Reading a nanobody interface with a bacterial RNA-binding protein

The starting design is a 113-residue nanobody set against an RNA-binding protein from Eubacteriales, possibly a single domain of it. All structures here are computed, and every change in binding reflects a prediction of each mutant's interface, not a measurement.

Target: MPFDVSDIVSPTRGHDSGTLLFIVKLEDNYAYLVDGKHRPLSRPKKKNIRHIRRVGRSDCPAAEKIRKGEPLTDSEIRRSLARFATGASEDEGGM

Starting nanobody: QVQLQESGGGLVQPGGSLRLSCAASGTKLSWGDLGWYRQAPGKERELVASIFLADFTEYAESVEGRFTISRDNVKNTLYLQMNSLKPEDTAMYYCRDERSGSWGQGTQVTVSS

Modelled complex:
Amino acid sequence: MPFDVSDIVSPTRGHDSGTLLFIVKLEDNYAYLVDGKHRPLSRPKKKNIRHIRRVGRSDCPAAEKIRKGEPLTDSEIRRSLARFATGASEDEGGM
Amino acid sequence: QVQLQESGGGLVQPGGSLRLSCAASGTKLSWGDLGWYRQAPGKERELVASIFLADFTEYAESVEGRFTISRDNVKNTLYLQMNSLKPEDTAMYYCRDERSGSWGQGTQVTVSS
């Protein structure tokens, strides 16, 4: 399968295209997605994998916790996705 | 090795309640990906309720509002509280650890007048 748990993906349909979310669970042709904001850990969005695309993968602490099934927070999710989106520089505290 | 053992099934009248338990060893149920399934005679095994992450739960439409999945991290036990039972809830009930794919042996629930 082309998708794995902890992949960072984006919807390919609707006005939400271009947003980033983590896959936290895969079930047949569906993925459960969280972004720690509109889709918090307590309310993941279930999406058909045909309607998402892999944007990348991160070895950040949040991704490791997702793969191991360990507790994490919505804030950790938001920070990790923001860092991924900016390509986080070791030199700067901003983008 | 993950091992799961269901208990709490039995014979109950329509409108009654039962609580099923699934004791786990070889894995921790905290933040796990877990489900209760059932199989009625002549039918395929179907997902009844699931719980994962920070206790996000999902239910089959046929049991929504009547069944509640939960877990006790201290006892490492998954539960299914079944209220307002109907004859169509009659089935063998199984717990599953979705991460390992392990199944319990099942516990029979029979709802009949």

Numbering runs sequentially along each chain, with no antibody scheme. In the nanobody's CDR1 loop, Trp31 rests on target loop residues Pro71 and Leu72, while Asp33 forms a salt bridge with Lys25 on a target strand. In CDR2, Leu53 touches target Val24, Phe52 and Phe56 both lie against target Tyr32 and Pro44, and Phe52 also meets Lys25. Nanobody Glu58 hydrogen-bonds to Tyr32, close to the target's Glu27. Substitutions always refer to the nanobody, and each mutant is built from and compared with the running best, initially this design.

Problem. What does Glu58Phe do in CDR2?

Solution. The modelled interaction gets weaker, and the mutant has no reliable pose. Phenylalanine removes the like-charge pairing with target Glu27 but cannot hydrogen-bond to target Tyr32, which may matter more.

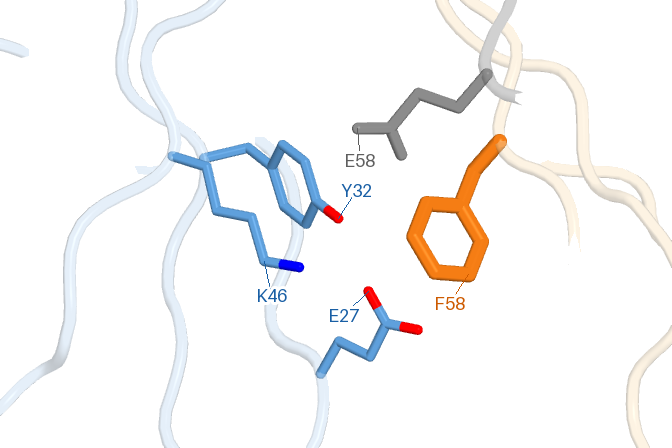
Glu58Phe near target Glu27, Tyr32 and Lys46, with the old side chain gray, the new one orange and target residues blue, as in all close-ups. Each close-up shows one of several predicted models, with close polar atoms joined by dashes; the discussion ignores those that don't recur across predictions.

Problem. How does Asp33Tyr in CDR1 fare?

Solution. It brings a large predicted loss, with no dependable placement. A bulky neutral ring cannot reproduce the salt bridge to target Lys25, a likely cause.

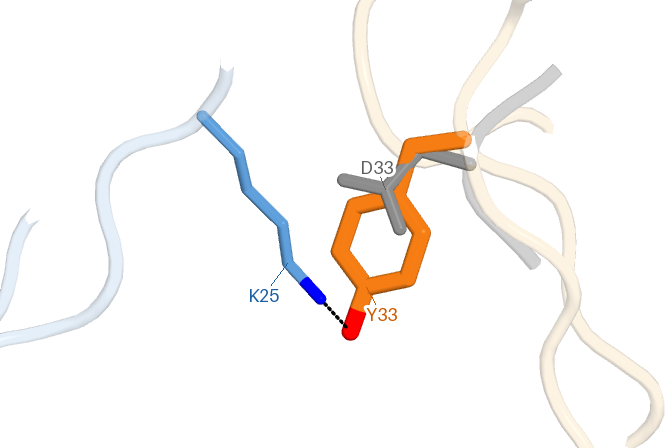
Asp33Tyr beside target Lys25.

Problem. What follows from Trp31Met + Asp33Gly, both in CDR1?

Solution. The mutant is predicted to bind worse, and its position is uncertain. A flexible chain replaces the ring on target Pro71 and Leu72, and glycine has no charge to offer target Lys25. Either substitution could be responsible.

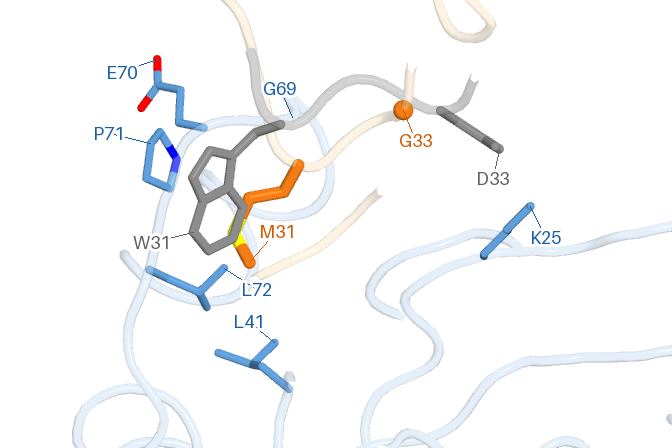
Trp31Met + Asp33Gly with target Lys25, Leu41 and Gly69 to Leu72.

Problem. How does the interface respond to Phe52Leu in CDR2?

Solution. Predicted binding is much weaker, and no trustworthy pose emerges. Leucine is still hydrophobic, but probably cannot match the flat face that phenylalanine lays against target Lys25, Tyr32 and Pro44.

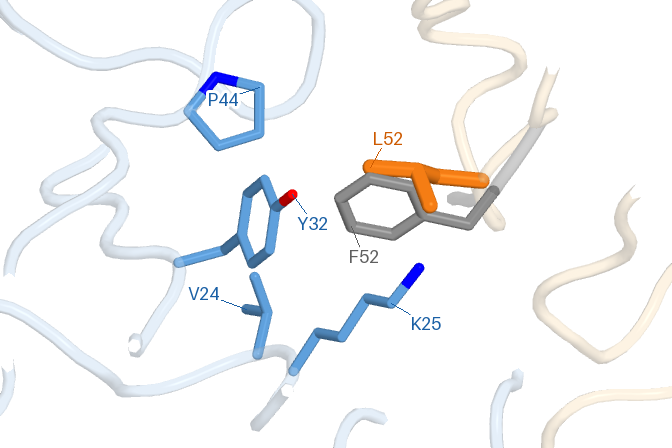
Phe52Leu laid onto the earlier pose, with target Val24, Lys25, Tyr32 and Pro44.

Problem. What happens with the charge reversal Glu58Lys?

Solution. The result is a large predicted loss, without a settled pose. Lysine might be expected to attract target Glu27, yet like phenylalanine it cannot accept a hydrogen bond from target Tyr32. That bond appears more valuable than relief of the nearby repulsion.

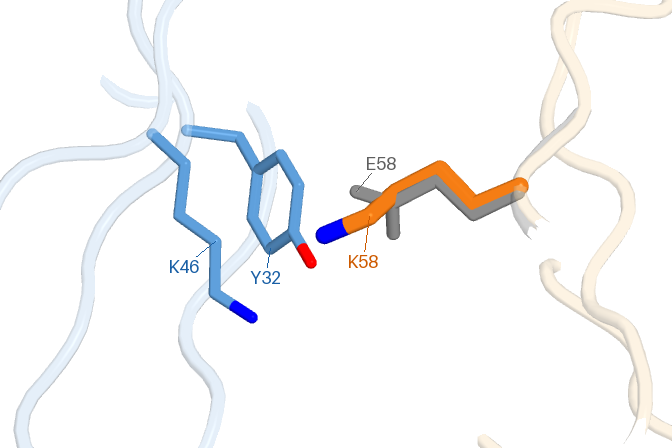
Glu58Lys laid onto the earlier pose, with target Tyr32 and Lys46.

Problem. What is the effect of Trp31Tyr?

Solution. The modelled interaction weakens, and the placement is doubtful. Tyrosine keeps an aromatic ring for target Pro71 and Leu72, but its polar hydroxyl may sit poorly against this nonpolar patch.

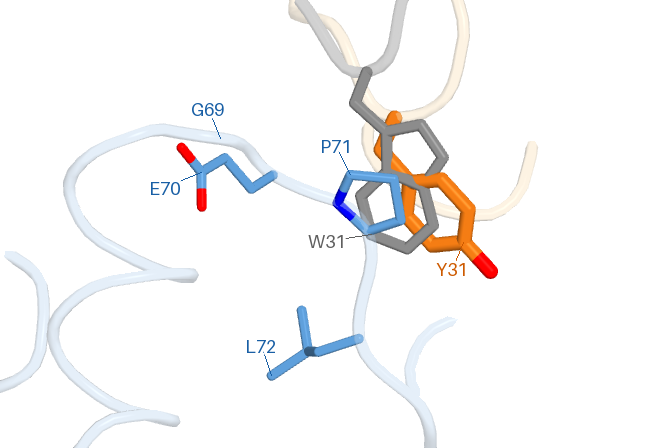
Trp31Tyr beside target Gly69 to Leu72.

Problem. What is the effect of Trp31Phe?

Solution. There is a predicted gain, and this mutant becomes the running best. Phe31 keeps target Pro71 and Leu72 and adds Leu41 and Glu70, while nanobody Phe52 trades target Tyr32 for Val24. A compact, wholly nonpolar ring seems to nestle between the two target loops better than tryptophan or tyrosine.

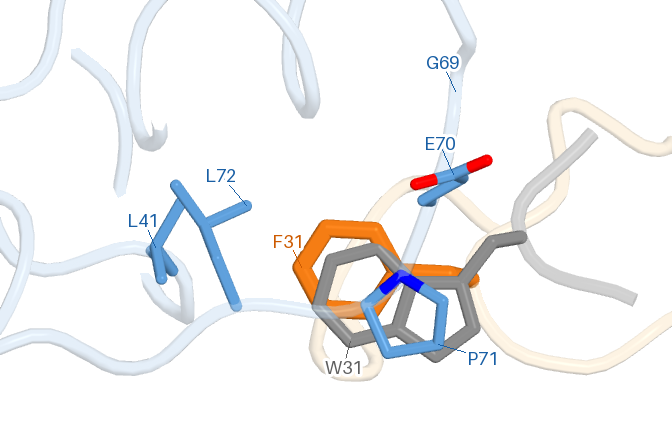
Trp31Phe with target Leu41 and Gly69 to Leu72.

Problem. How does Leu53Ser + Phe56Trp in CDR2 compare?

Solution. It is predicted to bind far worse and cannot be placed with confidence. Serine gives up leucine's hydrophobic contact with target Val24, and tryptophan may crowd the spot where Phe56 meets target Tyr32, Ser42 and Pro44. Their effects cannot be separated.

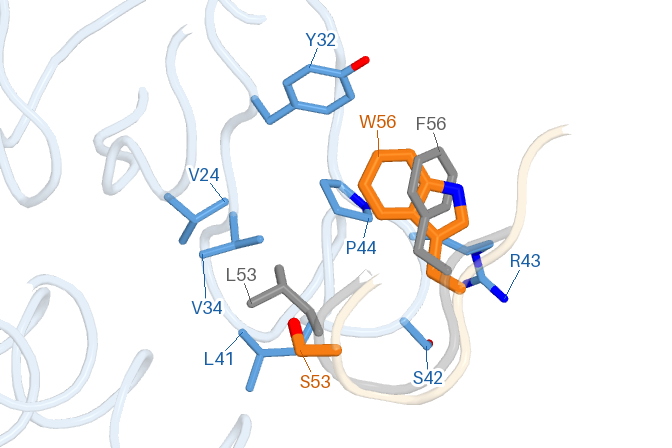
Leu53Ser + Phe56Trp laid onto the earlier pose, with target Val24, Tyr32, Val34 and Leu41 to Pro44.

Problem. What does Phe52Tyr do?

Solution. Predicted binding is much weaker, with no convincing pose. Phe52 lies on target Val24 and Lys25, where an added hydroxyl may lack room or a partner. Together with the leucine result, this suggests that both shape and nonpolar character count.

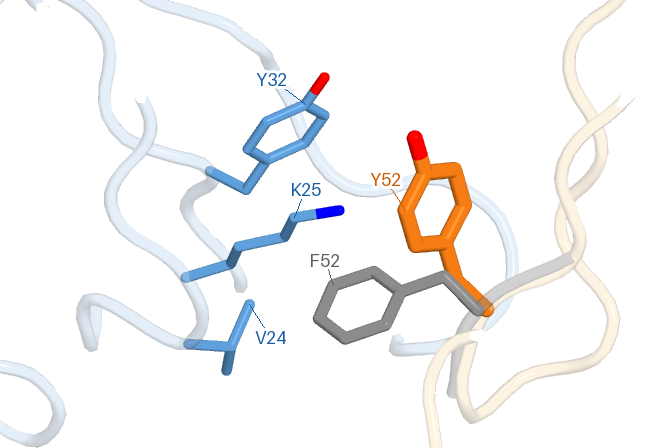
Phe52Tyr laid onto the earlier pose, with target Val24, Lys25 and Tyr32.

Problem. How does Phe31Val fare?

Solution. A large predicted loss follows, and the pose becomes unreliable. Valine is nonpolar but probably too short to span target Leu41, Glu70, Pro71 and Leu72 as the ring does.

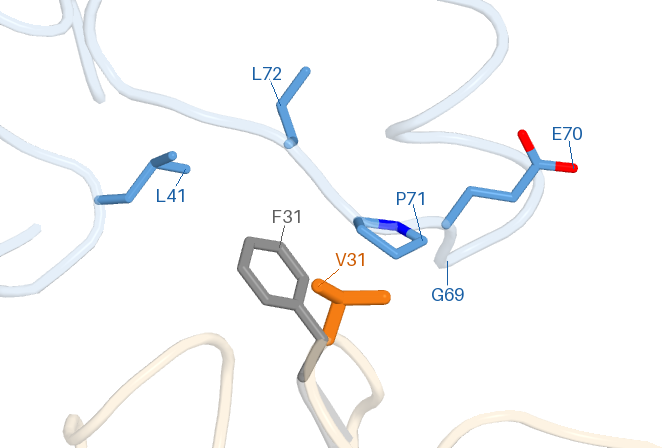
Phe31Val with target Leu41 and Gly69 to Leu72.

Problem. What comes of Gly32Lys + Glu98Arg, in CDR1 and CDR3?

Solution. The modelled interaction gets stronger, and both substitutions are carried forward. Neither old residue makes steady contact. Now Lys32 hydrogen-bonds to the backbone of target Gly69, and Arg98 forms a salt bridge with target Glu27, despite lying near the positive Lys25. Nanobody Leu53 also gains target Pro44. The new polar links plausibly help, though neither is tested alone.

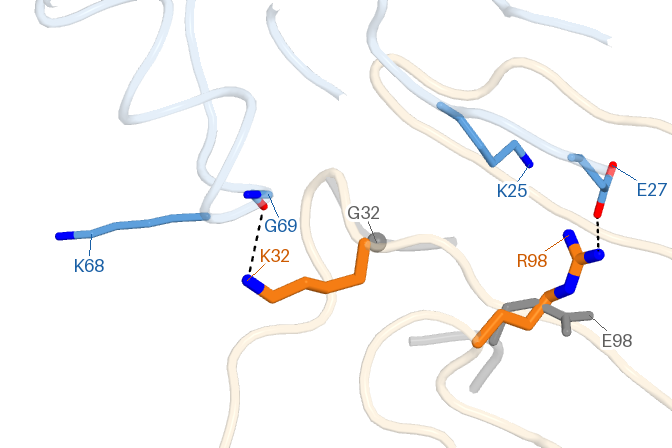
Gly32Lys + Glu98Arg with target Lys25, Glu27, Lys68 and Gly69.

Problem. What about Leu29Ile + Ala54Lys, in CDR1 and CDR2?

Solution. This mutant is predicted to bind better and takes over as the running best. Position 29 has no steady target contact before or after, and Lys54 touches target Leu41 and Ser42 just as alanine does. The contacts do not explain the gain or show which substitution supplies it.

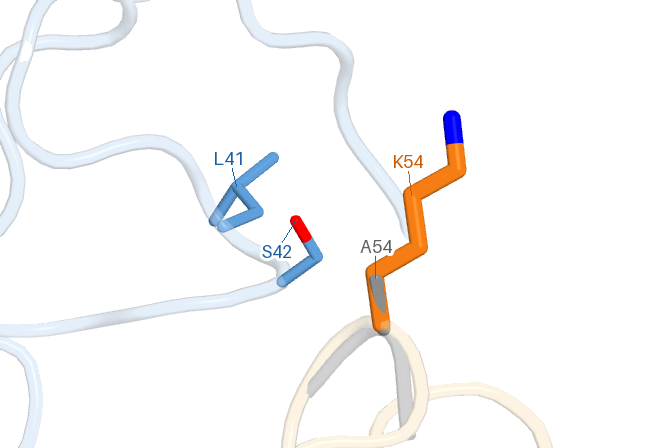
Ala54Lys beside target Leu41 and Ser42.

Problem. What does Lys54Arg change?

Solution. The modelled interaction gets much weaker. Yet Arg54 keeps target Leu41 and Ser42 and adds a salt bridge with target Asp74, while nanobody Lys32 gains a hydrogen bond to the target's Lys68 backbone. These contacts leave the loss unexplained, a reminder that an extra salt bridge guarantees nothing.

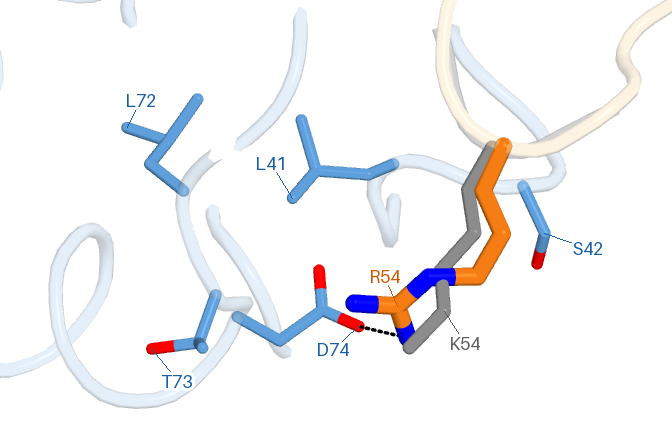
Lys54Arg with target Leu41, Ser42 and Leu72 to Asp74.

Problem. How does Phe31Tyr + Lys54Asn compare?

Solution. It shows a large predicted loss and no secure pose. Tyrosine again brings a hydroxyl to the patch around target Pro71, and asparagine puts a short polar group by target Leu41 and Ser42. The earlier Tyr31 result makes the first suspect, but both may contribute.

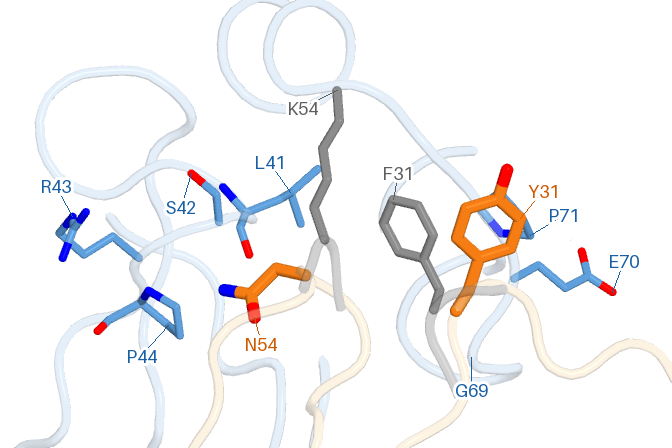
Phe31Tyr + Lys54Asn laid onto the earlier pose, with target Leu41 to Pro44 and Gly69 to Pro71.

Problem. What results from Ser30Trp + Phe52Val, in CDR1 and CDR2?

Solution. Predicted binding is far weaker. Ser30 only grazes target Gly69 and Pro71, whereas Trp30 leans on Glu70 and Pro71. Val52 keeps target Lys25 but loses Val24. CDR1 also rearranges: Phe31 leaves target Leu41 for Gly69, making a backbone hydrogen bond, Lys32 switches from the target's Gly69 backbone to that of Lys68, and Asp33 loses its salt bridge. The lost ring at 52 fits earlier results, though tryptophan may also displace the loop.

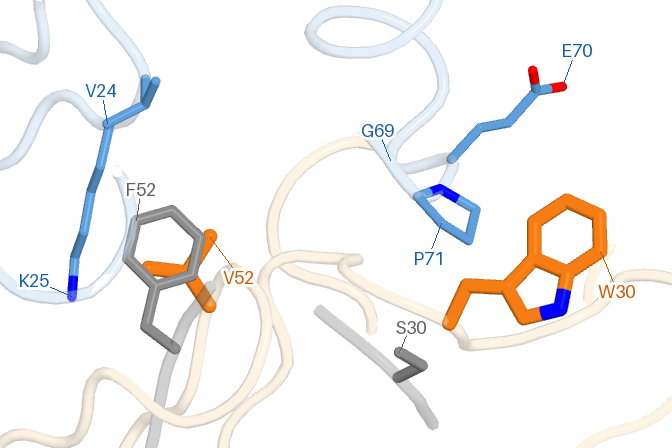
Ser30Trp + Phe52Val with target Val24, Lys25 and Gly69 to Pro71.

Problem. What follows from Phe31Trp + Phe56Leu?

Solution. The mutant is predicted to bind worse. Trp31 touches the same target residues as Phe31, but Leu56 keeps only Pro44, losing Tyr32. Nanobody Leu53 lets go of target Val24 and Pro44, Lys32 again switches from target Gly69 to Lys68, and nanobody Arg99 picks up target Val5. Looser CDR2 packing may contribute, but tryptophan already trailed phenylalanine at 31, so the cause may be shared.

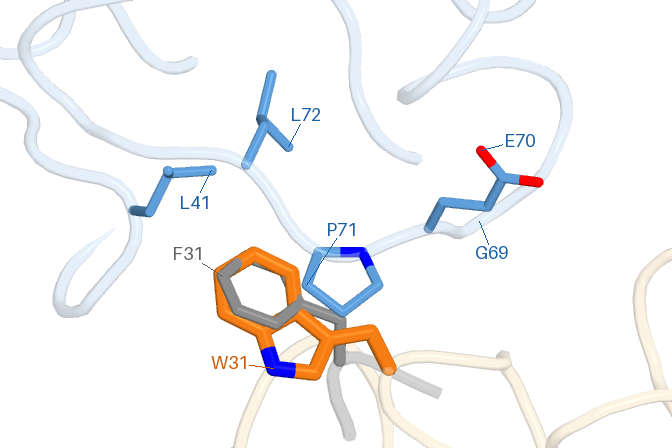
Phe31Trp with target Leu41 and Gly69 to Leu72.

The best design overall carries Leu29Ile + Trp31Phe + Gly32Lys + Ala54Lys + Glu98Arg. It is predicted to bind far better than the start, with moderate confidence in its modelled interface.

Final nanobody: QVQLQESGGGLVQPGGSLRLSCAASGTKISFKDLGWYRQAPGKERELVASIFLKDFTEYAESVEGRFTISRDNVKNTLYLQMNSLKPEDTAMYYCRDRRSGSWGQGTQVTVSS

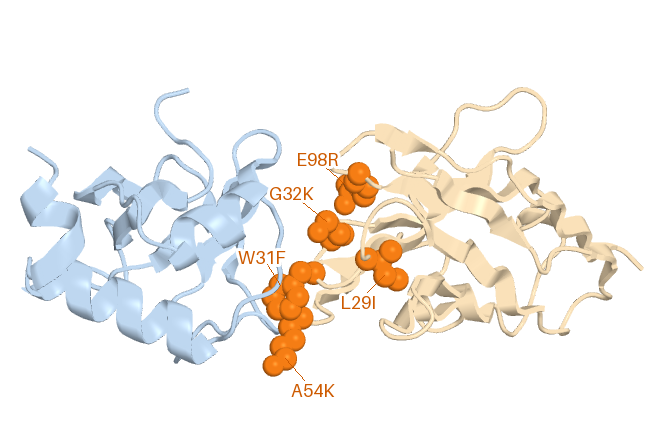
The whole final complex, with the target pale blue, the nanobody pale orange and side chains that differ from the start as orange spheres.

The predictions favor a nonpolar core with polar links around it. Phenylalanine does best at nanobody position 31, between target Leu41 and Pro71, and at 52, on target Val24 and Lys25. At both, tyrosine and smaller aliphatic side chains are disfavored. Leu53 and Phe56 extend the core over target Val24, Tyr32, Leu41 and Pro44, although they are only ever changed alongside other positions.

Around this core, the predictions favor an acid at 33 for target Lys25 and a hydrogen-bond acceptor at 58 for target Tyr32, even with Glu27 nearby. Lys32 and Arg98 are supported as a pair, reaching the target's Gly69 backbone and Glu27, and nanobody Arg99 hydrogen-bonds to the target's Arg67 backbone in the final model. Lys54 is supported together with Ile29. The changes to avoid are arginine at 54, removal of the acids at 33 and 58, and any swap that adds a hydroxyl to the rings at 31 and 52 or takes those rings away.